The starting design was a 65-residue minibinder directed against a bacterial dienelactone hydrolase. Every structure described here was computed, and every effect on binding is a prediction rather than a measurement.

Target sequence: MKFDRFFIPSREAGVQLEIAAASPQHDGPYPTIIFNHGSTGIGRNKSLYRRTISPAVVANYFTNRGWMILFPQRRGRGKSGGIYGEGLAQDGSGYSCDVDIAIAGFERAIEDVDAVVDHLRERPDVDQSQLAIAGVSRGGILAIAYAGMRPNTFKGAINFNGGWLGRACPSHEIVNPNLFERGASAGIATLWLHGSYDQYYRIGHCRKNFERFTAAGGQGKFVSAPMGHALMFKPALWKNHIDQYLDSL

Starting design: MTILEYMKKRLSPKAYDEFLDFYILFEPDDLPDDEDQVYYKLTKDGIIEVFTNGGKVIGSLKVKK

A model of the two together, with the target as the first chain:
């Protein structure tokens, strides 16, 4: 696979986003997937949130399927500009359990994905008829919700272990299903991949999120596998599901 | 010694870089239950395992040393 790294303008004036990218060895244009990163601990460890996240396991999978994959770094993450602040408490204690603060952080993440889509629409090496969005953890719920909030953008959406607030926040029972429901109007089938042993987003909560999503008109398939929050690092448990999903697009 | 310091000393720079992508997935907000706390093990074969107090393996990563 071929690697690239570049910067794009964000929707915040004077702030750029770092993009890490991987493409197949053959020439484009490529079917293209945006892969969204998750959170980091309580959001305070600079050595972690300033790390560029572009996991080789998914880069290898998608490029072997003939897809280009982009790993946008949201504001304050990786080498992107701006201040990291996706729902942080004012007192510096970490991610807030306050519903309004959590949703404001999510809306900020949506704007960063908008900037990536703006960039994709200008690339001659992107097959504009074959766009997909995916992510892990916070990036997973972001991908599903984005597809419905900006309909007619993506033909596919893939969720790895998705959620916005962890279960240390009682409000996760309100916030997570409400955010997933924003994806219900996407008009596309979605793929949900969850670890049965995930201790951050327990499988029962994830099933309820999917049930709320489908009750609101969302389409897709819920797959559970015998793994924890790091299901993404075990392709043997998800490869055949994503193969079938991509073939159906 | 932190798990990051431990792994940095034992893994090649490339393997440590792969470990950090994996490690970040286990750095979400505090979990309220002691049974959900995670522990790391590095085997001689270069397998990193993440498990809970109950011994359930909830993640694994093979790295080249």
């Amino acid at each position: 696979m071929k690697f690239d790294r570049f910067f794009i303008p964000s929707r915040e004036a004077g702030v750029q986003l770092e993009i890490a990218a991987a493409s197949p060895q053959h020439d484009g244009p490529y079917p293209t997937i945006i892969f969204n990163h998750g959170s980091t601990g309580i959001g305070r460890n600079k050595s972690l949130y300033r790390r560029t996240i572009s996991p080789a396991v998914v880069a290898n999978y998608f490029t072997n399927r003939g897809w280009m994959i982009l790993f946008p770094q949201r504001r304050g993450r990786g080498k992107s500009g701006g201040i990291y602040g996706e729902g942080l408490a004012q007192d510096g204690s970490g991610y807030s359990c306050d519903v309004d603060i959590a949703i404001a952080g999510f809306e900020r993440a949506i704007e960063d994905v908008d900037a990536v889509v703006d960039h994709l629409r200008e690339r001659p090496d992107v097959d504009q008829s074959q766009l997909a969005i995916a992510g892990v953890s916070r990036g997973g719920i972001l991908a599903i919700a984005y597809a419905g909030m900006r309909p007619n953008t993506f033909k596919g959406a893939i969720n790895f272990n998705g959620g916005w607030l962890g279960r240390a926040c009682p409000s996760h029972e309100i916030v997570n299903p409400n955010l997933f429901e924003r994806g219900a109007s996407a008009g596309i089938a979605t793929l949900w991949l969850h670890g049965s042993y995930d201790q951050y987003y327990r499988i029962g909560h994830c099933r309820k999120n999917f049930e709320r999503f489908t009750a609101a008109g969302g389409q897709g398939k819920f797959v559970s596998a015998p793994m924890g929050h790091a299901l993404m690092f075990k392709p043997a448990l998800w490869k055949n599901h994503i193969d079938q999903y991509l073939d159906s697009l | 010694m932190t798990i990051l310091e431990y792994m940095k000393k034992r893994l090649s720079p490339k393997a440590y870089d792969e470990f950090l992508d994996f490690y970040i997935l286990f750095e979400p907000d505090d979990l309220p239950d002691d049974e959900d706390q995670v522990y790391y093990k590095l085997t001689k074969d270069g397998i990193i395992e993440v498990f809970t107090n109950g011994g359930k393996v909830i993640g694994s990563l093979k790295v080249k040393k």

The binder's second helix supplied much of the interface. Its Asp17 and Asp21 formed salt bridges with target Arg51, its Tyr23 and Ile24 lay against target Leu48, and its Phe22 and Leu25 covered target Ala230 and Phe233. In the following loop, binder Asp33 and Asp36 paired with target Arg167 and Arg202. From the third strand, binder Ile58 made a backbone hydrogen bond with target Gly228, and Leu61 rested on target Phe233. Each step was made on, and compared with, the best design so far, called the template.

## Step 1: Y23F

Y23F lowered predicted affinity sharply, and the starting design remained the template. Tyr23, in the second helix, had touched target Leu48, whereas phenylalanine met target Phe233 in a different binding pose. The hydroxyl may have helped favor the original orientation, although the contacts did not show how.

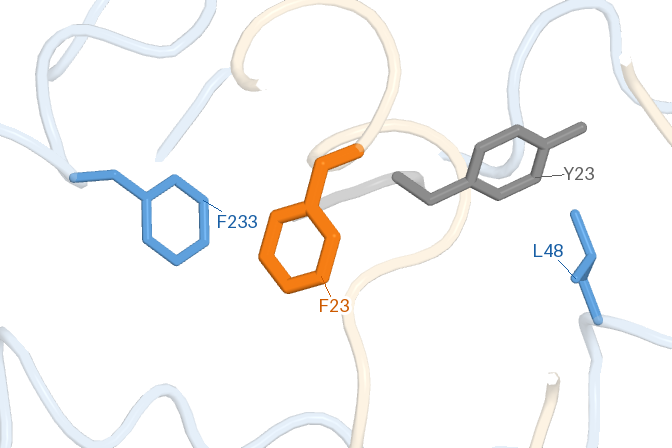
Y23F beside target Leu48 and Phe233, with the old side chain gray, the new one orange and target residues blue, as in all close-ups. The close-ups each come from a single predicted structure, whose polar contacts are dashed; some don't hold up in repeat predictions, and the text doesn't count them.

## Step 2: F22M+D36H

With F22M+D36H, predicted affinity rose, and this variant became the template. Methionine kept the helix's nonpolar contact with target Ala230 and Phe233. In the loop, His36 settled against target Tyr200, giving up the aspartate's salt bridges to target Arg167 and Arg202, which binder Glu35 took up. Binder Phe26 reached target His229, while Ile58 lost its backbone bond to target Gly228. Neither substitution could be credited alone.

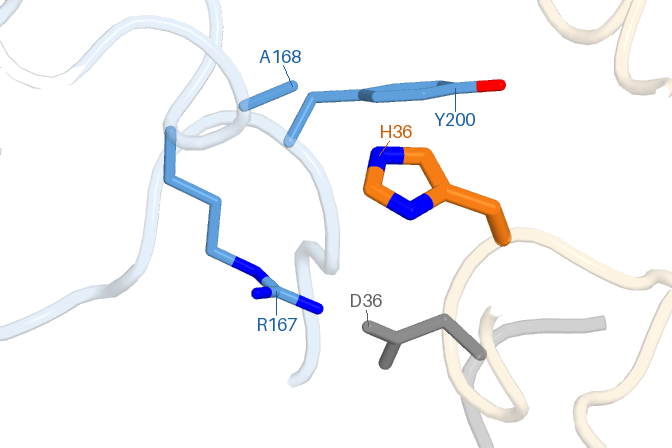
D36H with target Arg167, Ala168 and Tyr200, the old binder superposed on the new pose.

## Step 3: V57P

Predicted affinity rose with V57P, which was carried forward. In the loop before the third strand, valine had touched target Met227. Proline retained that contact, added target Tyr197 and formed a backbone hydrogen bond with target Gly228. Its ring restricts the backbone and may have held the loop in a shape suited to that pairing.

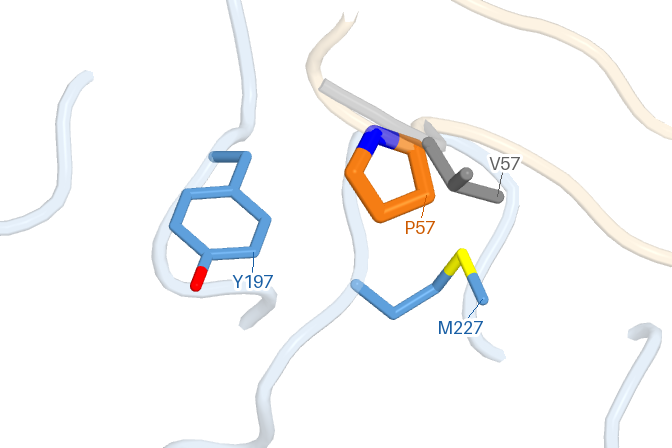
V57P with target Tyr197 and Met227.

## Step 4: L61Y

L61Y caused a large fall in predicted affinity and was discarded. Leucine on the third strand had leaned on target Phe233, but tyrosine found no stable partner. Binder Met22 and Leu25 also lost target Ala230, and Glu35 lost target Arg202, suggesting that the larger, more polar ring disturbed the wider fit.

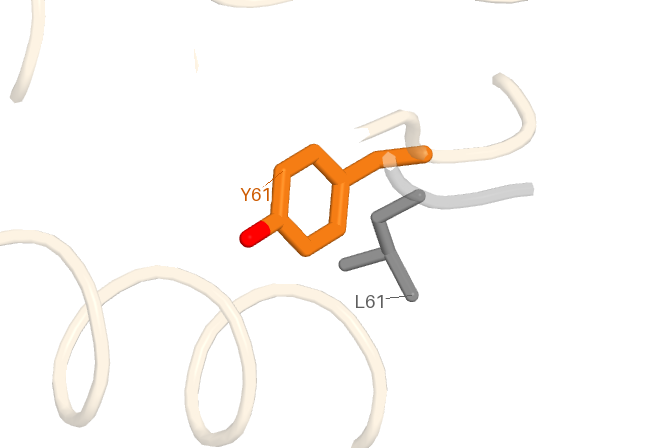
L61Y, the old binder superposed on the new pose, with no target residue near enough to draw.

## Step 5: D21L

Predicted affinity fell steeply with D21L, leaving the template unchanged. Leucine kept the helix in contact with target Pro55 and Phe233 and added Ile53, but could not replace the aspartate's salt bridge to target Arg51. Binder Asp17 also lost its backbone hydrogen bond to that arginine. A side chain unable to hydrogen-bond probably suited this partly polar site poorly.

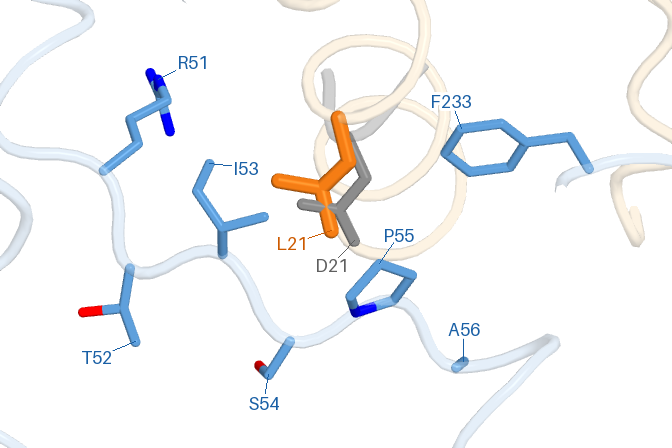
D21L with target Arg51 through Ala56 and Phe233.

## Step 6: D17Q

D17Q left predicted affinity about the same and was not adopted. Glutamine at this helix position exchanged the salt bridge with target Arg51 for a neutral hydrogen bond, and the backbone-mediated bond persisted. The negative charge therefore appeared dispensable.

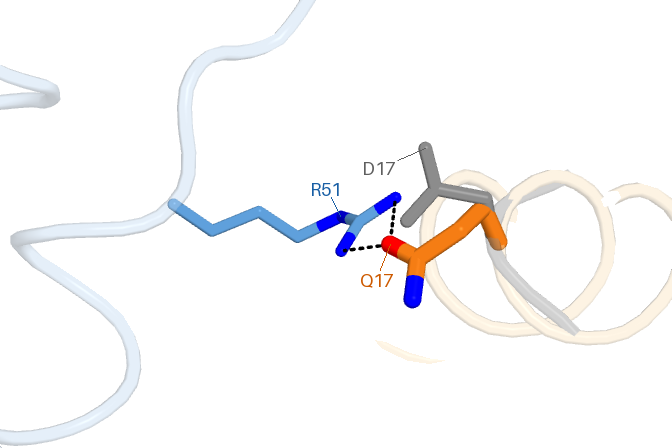
D17Q with target Arg51.

## Step 7: E35I

E35I was set aside after a large drop in predicted affinity. Glu35 had tied the binder's loop to target Arg167 and Arg202, and with isoleucine no reliable binding pose emerged. Removing the carboxylate that faced these positive charges was a likely cause.

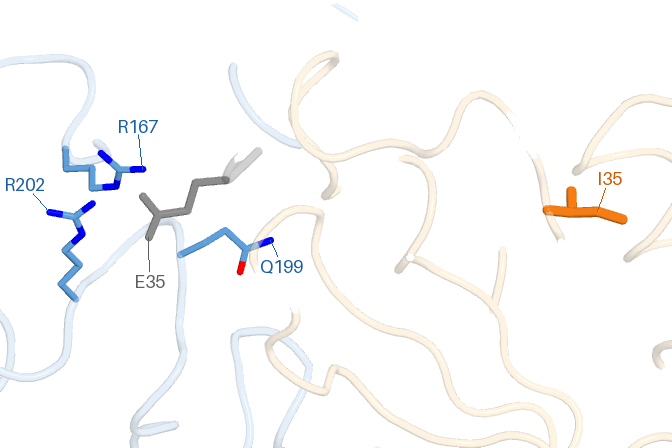
E35I with target Arg167, Gln199 and Arg202, the variant superposed on the earlier pose.

## Step 8: F26N+E27S

F26N+E27S made little difference to predicted affinity, so the template stood. At the end of the helix, Asn26 traded phenylalanine's contact with target Ala230 for a hydrogen bond to target Gln199. Ser27 lost glutamate's contacts with target Gly41 and Ile42 but kept the backbone bond to target Tyr200. New contacts, including binder Leu25 against target His229, may have offset the losses.

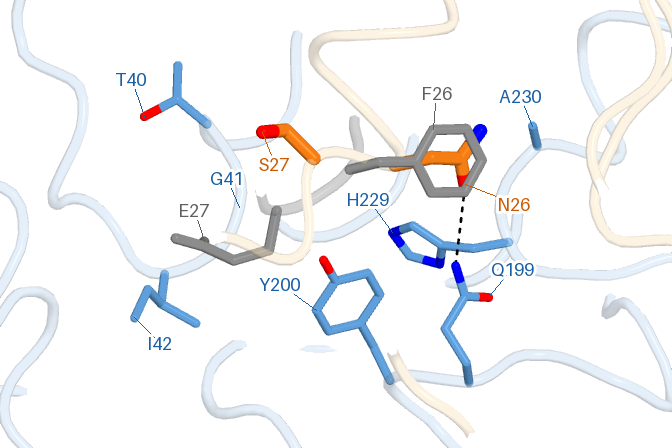
F26N+E27S with target Thr40, Gly41, Ile42, Gln199, Tyr200, His229 and Ala230.

## Step 9: I24F

Predicted affinity fell with I24F, and isoleucine was retained. It had fitted among target Thr40, Leu48 and Ile53. Phenylalanine kept Leu48 and Ile53 but met Arg51 in place of Thr40. A flat ring may have matched this surface less well than a compact, branched side chain.

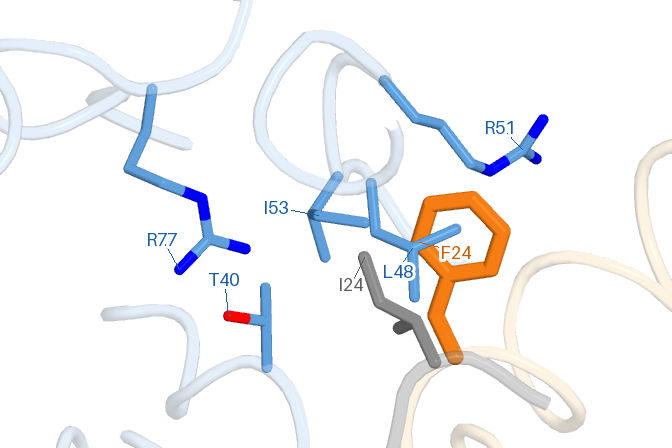
I24F with target Thr40, Leu48, Arg51, Ile53 and Arg77.

## Step 10: E18F+D21T

E18F+D21T reduced predicted affinity greatly and was dropped. In the template's helix, Glu18 only grazed target Phe233, while Asp21 paired with target Arg51 and touched Pro55 and Phe233. The variant could not be placed on the target with confidence, and the contributions of the added ring and the lost carboxylates could not be separated.

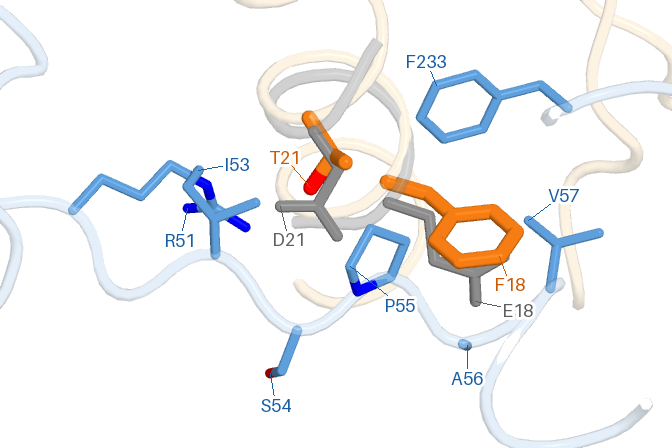
E18F+D21T with target Arg51, Ile53 through Val57 and Phe233, the variant superposed on the earlier pose.

## Step 11: D17S

Under D17S, predicted affinity held roughly steady, and the template was kept. Like glutamine, serine replaced the salt bridge to target Arg51 with a hydrogen bond and preserved the backbone-mediated one. Neutral polar side chains of quite different lengths thus seemed adequate here.

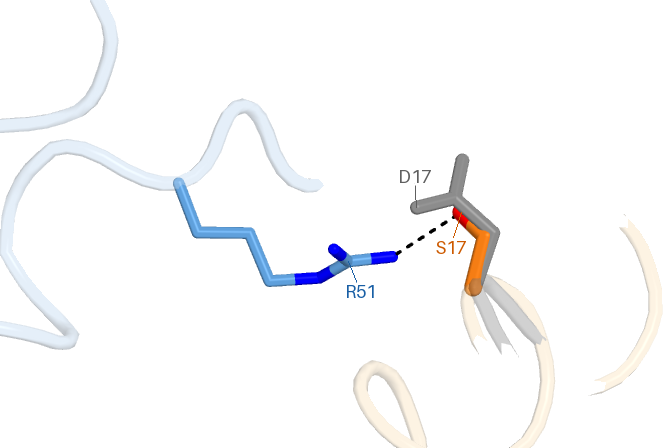
D17S with target Arg51.

## Step 12: L25A

L25A lowered predicted affinity and was not kept. Leucine had reached from the helix to target Val136, Ala230 and Phe233. Alanine lost that packing and made only a backbone hydrogen bond to target Tyr200. New contacts from binder Phe26, Glu27 and Asp29 apparently did not make up for the uncovered nonpolar surface.

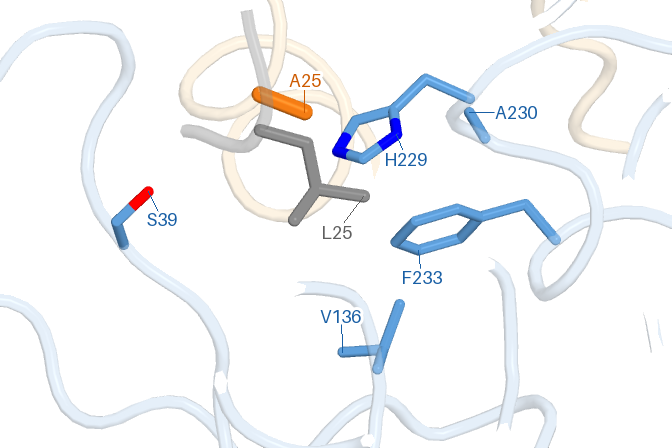
L25A with target Ser39, Val136, His229, Ala230 and Phe233.

## Step 13: S60L

A fall in predicted affinity followed S60L, so serine stayed. Both side chains at this third-strand position merely brushed target Met227, Phe233 and Lys234. The contacts did not explain the decline.

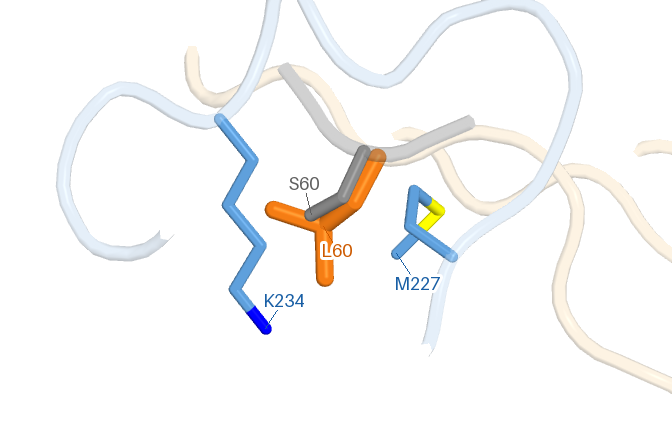
S60L with target Met227 and Lys234.

## Step 14: D21H

Predicted affinity was essentially unchanged by D21H, which was not adopted. Histidine gave up the salt bridge to target Arg51 but hydrogen-bonded to the backbone of target Thr52 and Ser54, while still touching Pro55 and Phe233. Binder Glu18 gained bonds to the backbone of target Ala56 and Val57. The contrast with leucine suggested that side-chain hydrogen bonding at position 21 could stand in for the charge.

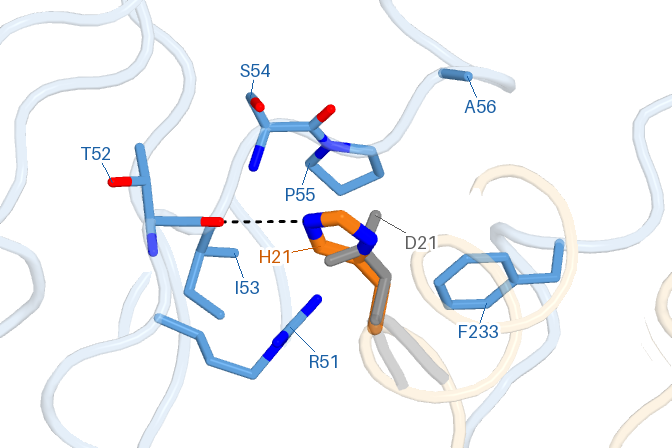
D21H with target Arg51 through Ala56 and Phe233.

## Step 15: L25N

With L25N, predicted affinity fell markedly, and the template was retained. Leucine's contacts with target Val136, Ala230 and Phe233 gave way to a complex with no dependable pose. Asparagine is close to leucine in size, so the larger loss than with alanine probably reflected the cost of placing an amide against nonpolar groups.

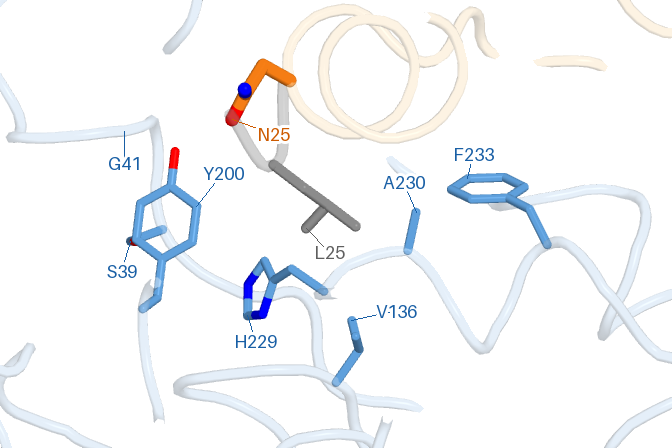
L25N with target Ser39, Gly41, Val136, Tyr200, His229, Ala230 and Phe233.

## Step 16: H36K

H36K raised predicted affinity and gave a new template. Histidine in the loop had rested on target Tyr200, whereas lysine only skimmed target Arg44. Elsewhere, binder Glu27 and Pro28 gained contact with target Thr40, and Glu27 hydrogen-bonded to the backbone of target Asn45. The benefit may therefore have come indirectly, through a reseated loop.

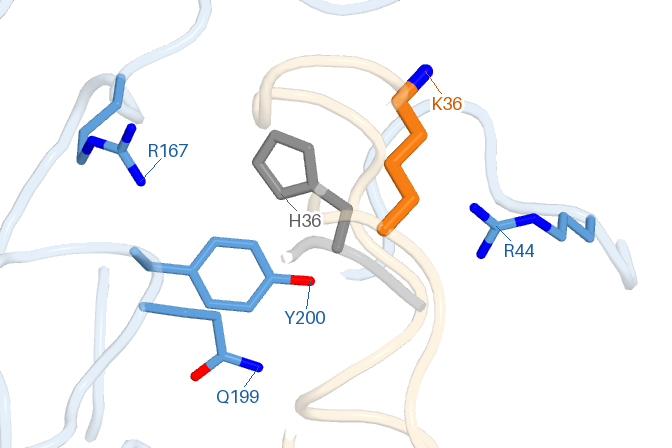
H36K with target Arg44, Arg167, Gln199 and Tyr200.

## Final design and the target's preferences

The best design carried F22M+D36K+V57P relative to the start. Its predicted affinity was much higher, and its interface was modelled with confidence.

Final design: MTILEYMKKRLSPKAYDEFLDMYILFEPDDLPDDEKQVYYKLTKDGIIEVFTNGGKPIGSLKVKK

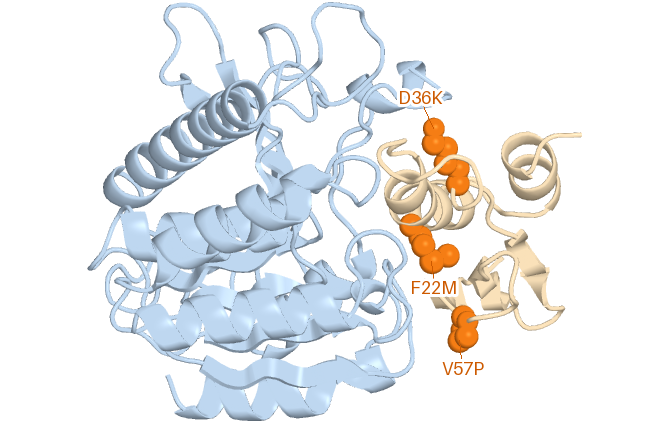
The final complex, with the target pale blue, the binder pale orange and side chains differing from the start as orange spheres.

The predictions favored a helix with well-fitted aliphatic side chains: Leu25 against target Val136, Ala230 and Phe233, and Ile24 against target Thr40, Leu48 and Ile53. They also favored tyrosine at binder position 23 beside target Leu48, and Leu61 on target Phe233. Met22 served the same Phe233 patch, though it was never tested alone.

Among polar contacts, they favored an acid at binder position 35 facing target Arg167 and Arg202, and aspartate or histidine at 21, bonding to target Arg51 or the backbone just beyond it. Position 17 accepted aspartate, glutamine or serine, and positions 26 and 27 tolerated smaller polar residues together. In the loops, the predictions preferred Pro57 beside target Tyr197, Met227 and Gly228, and lysine over histidine at 36.

The changes to avoid, by these predictions, were a small or polar residue at binder position 25, aromatic replacements at 24 or 61, loss of the hydroxyl at 23, and aliphatic side chains at 21, 35 or 60.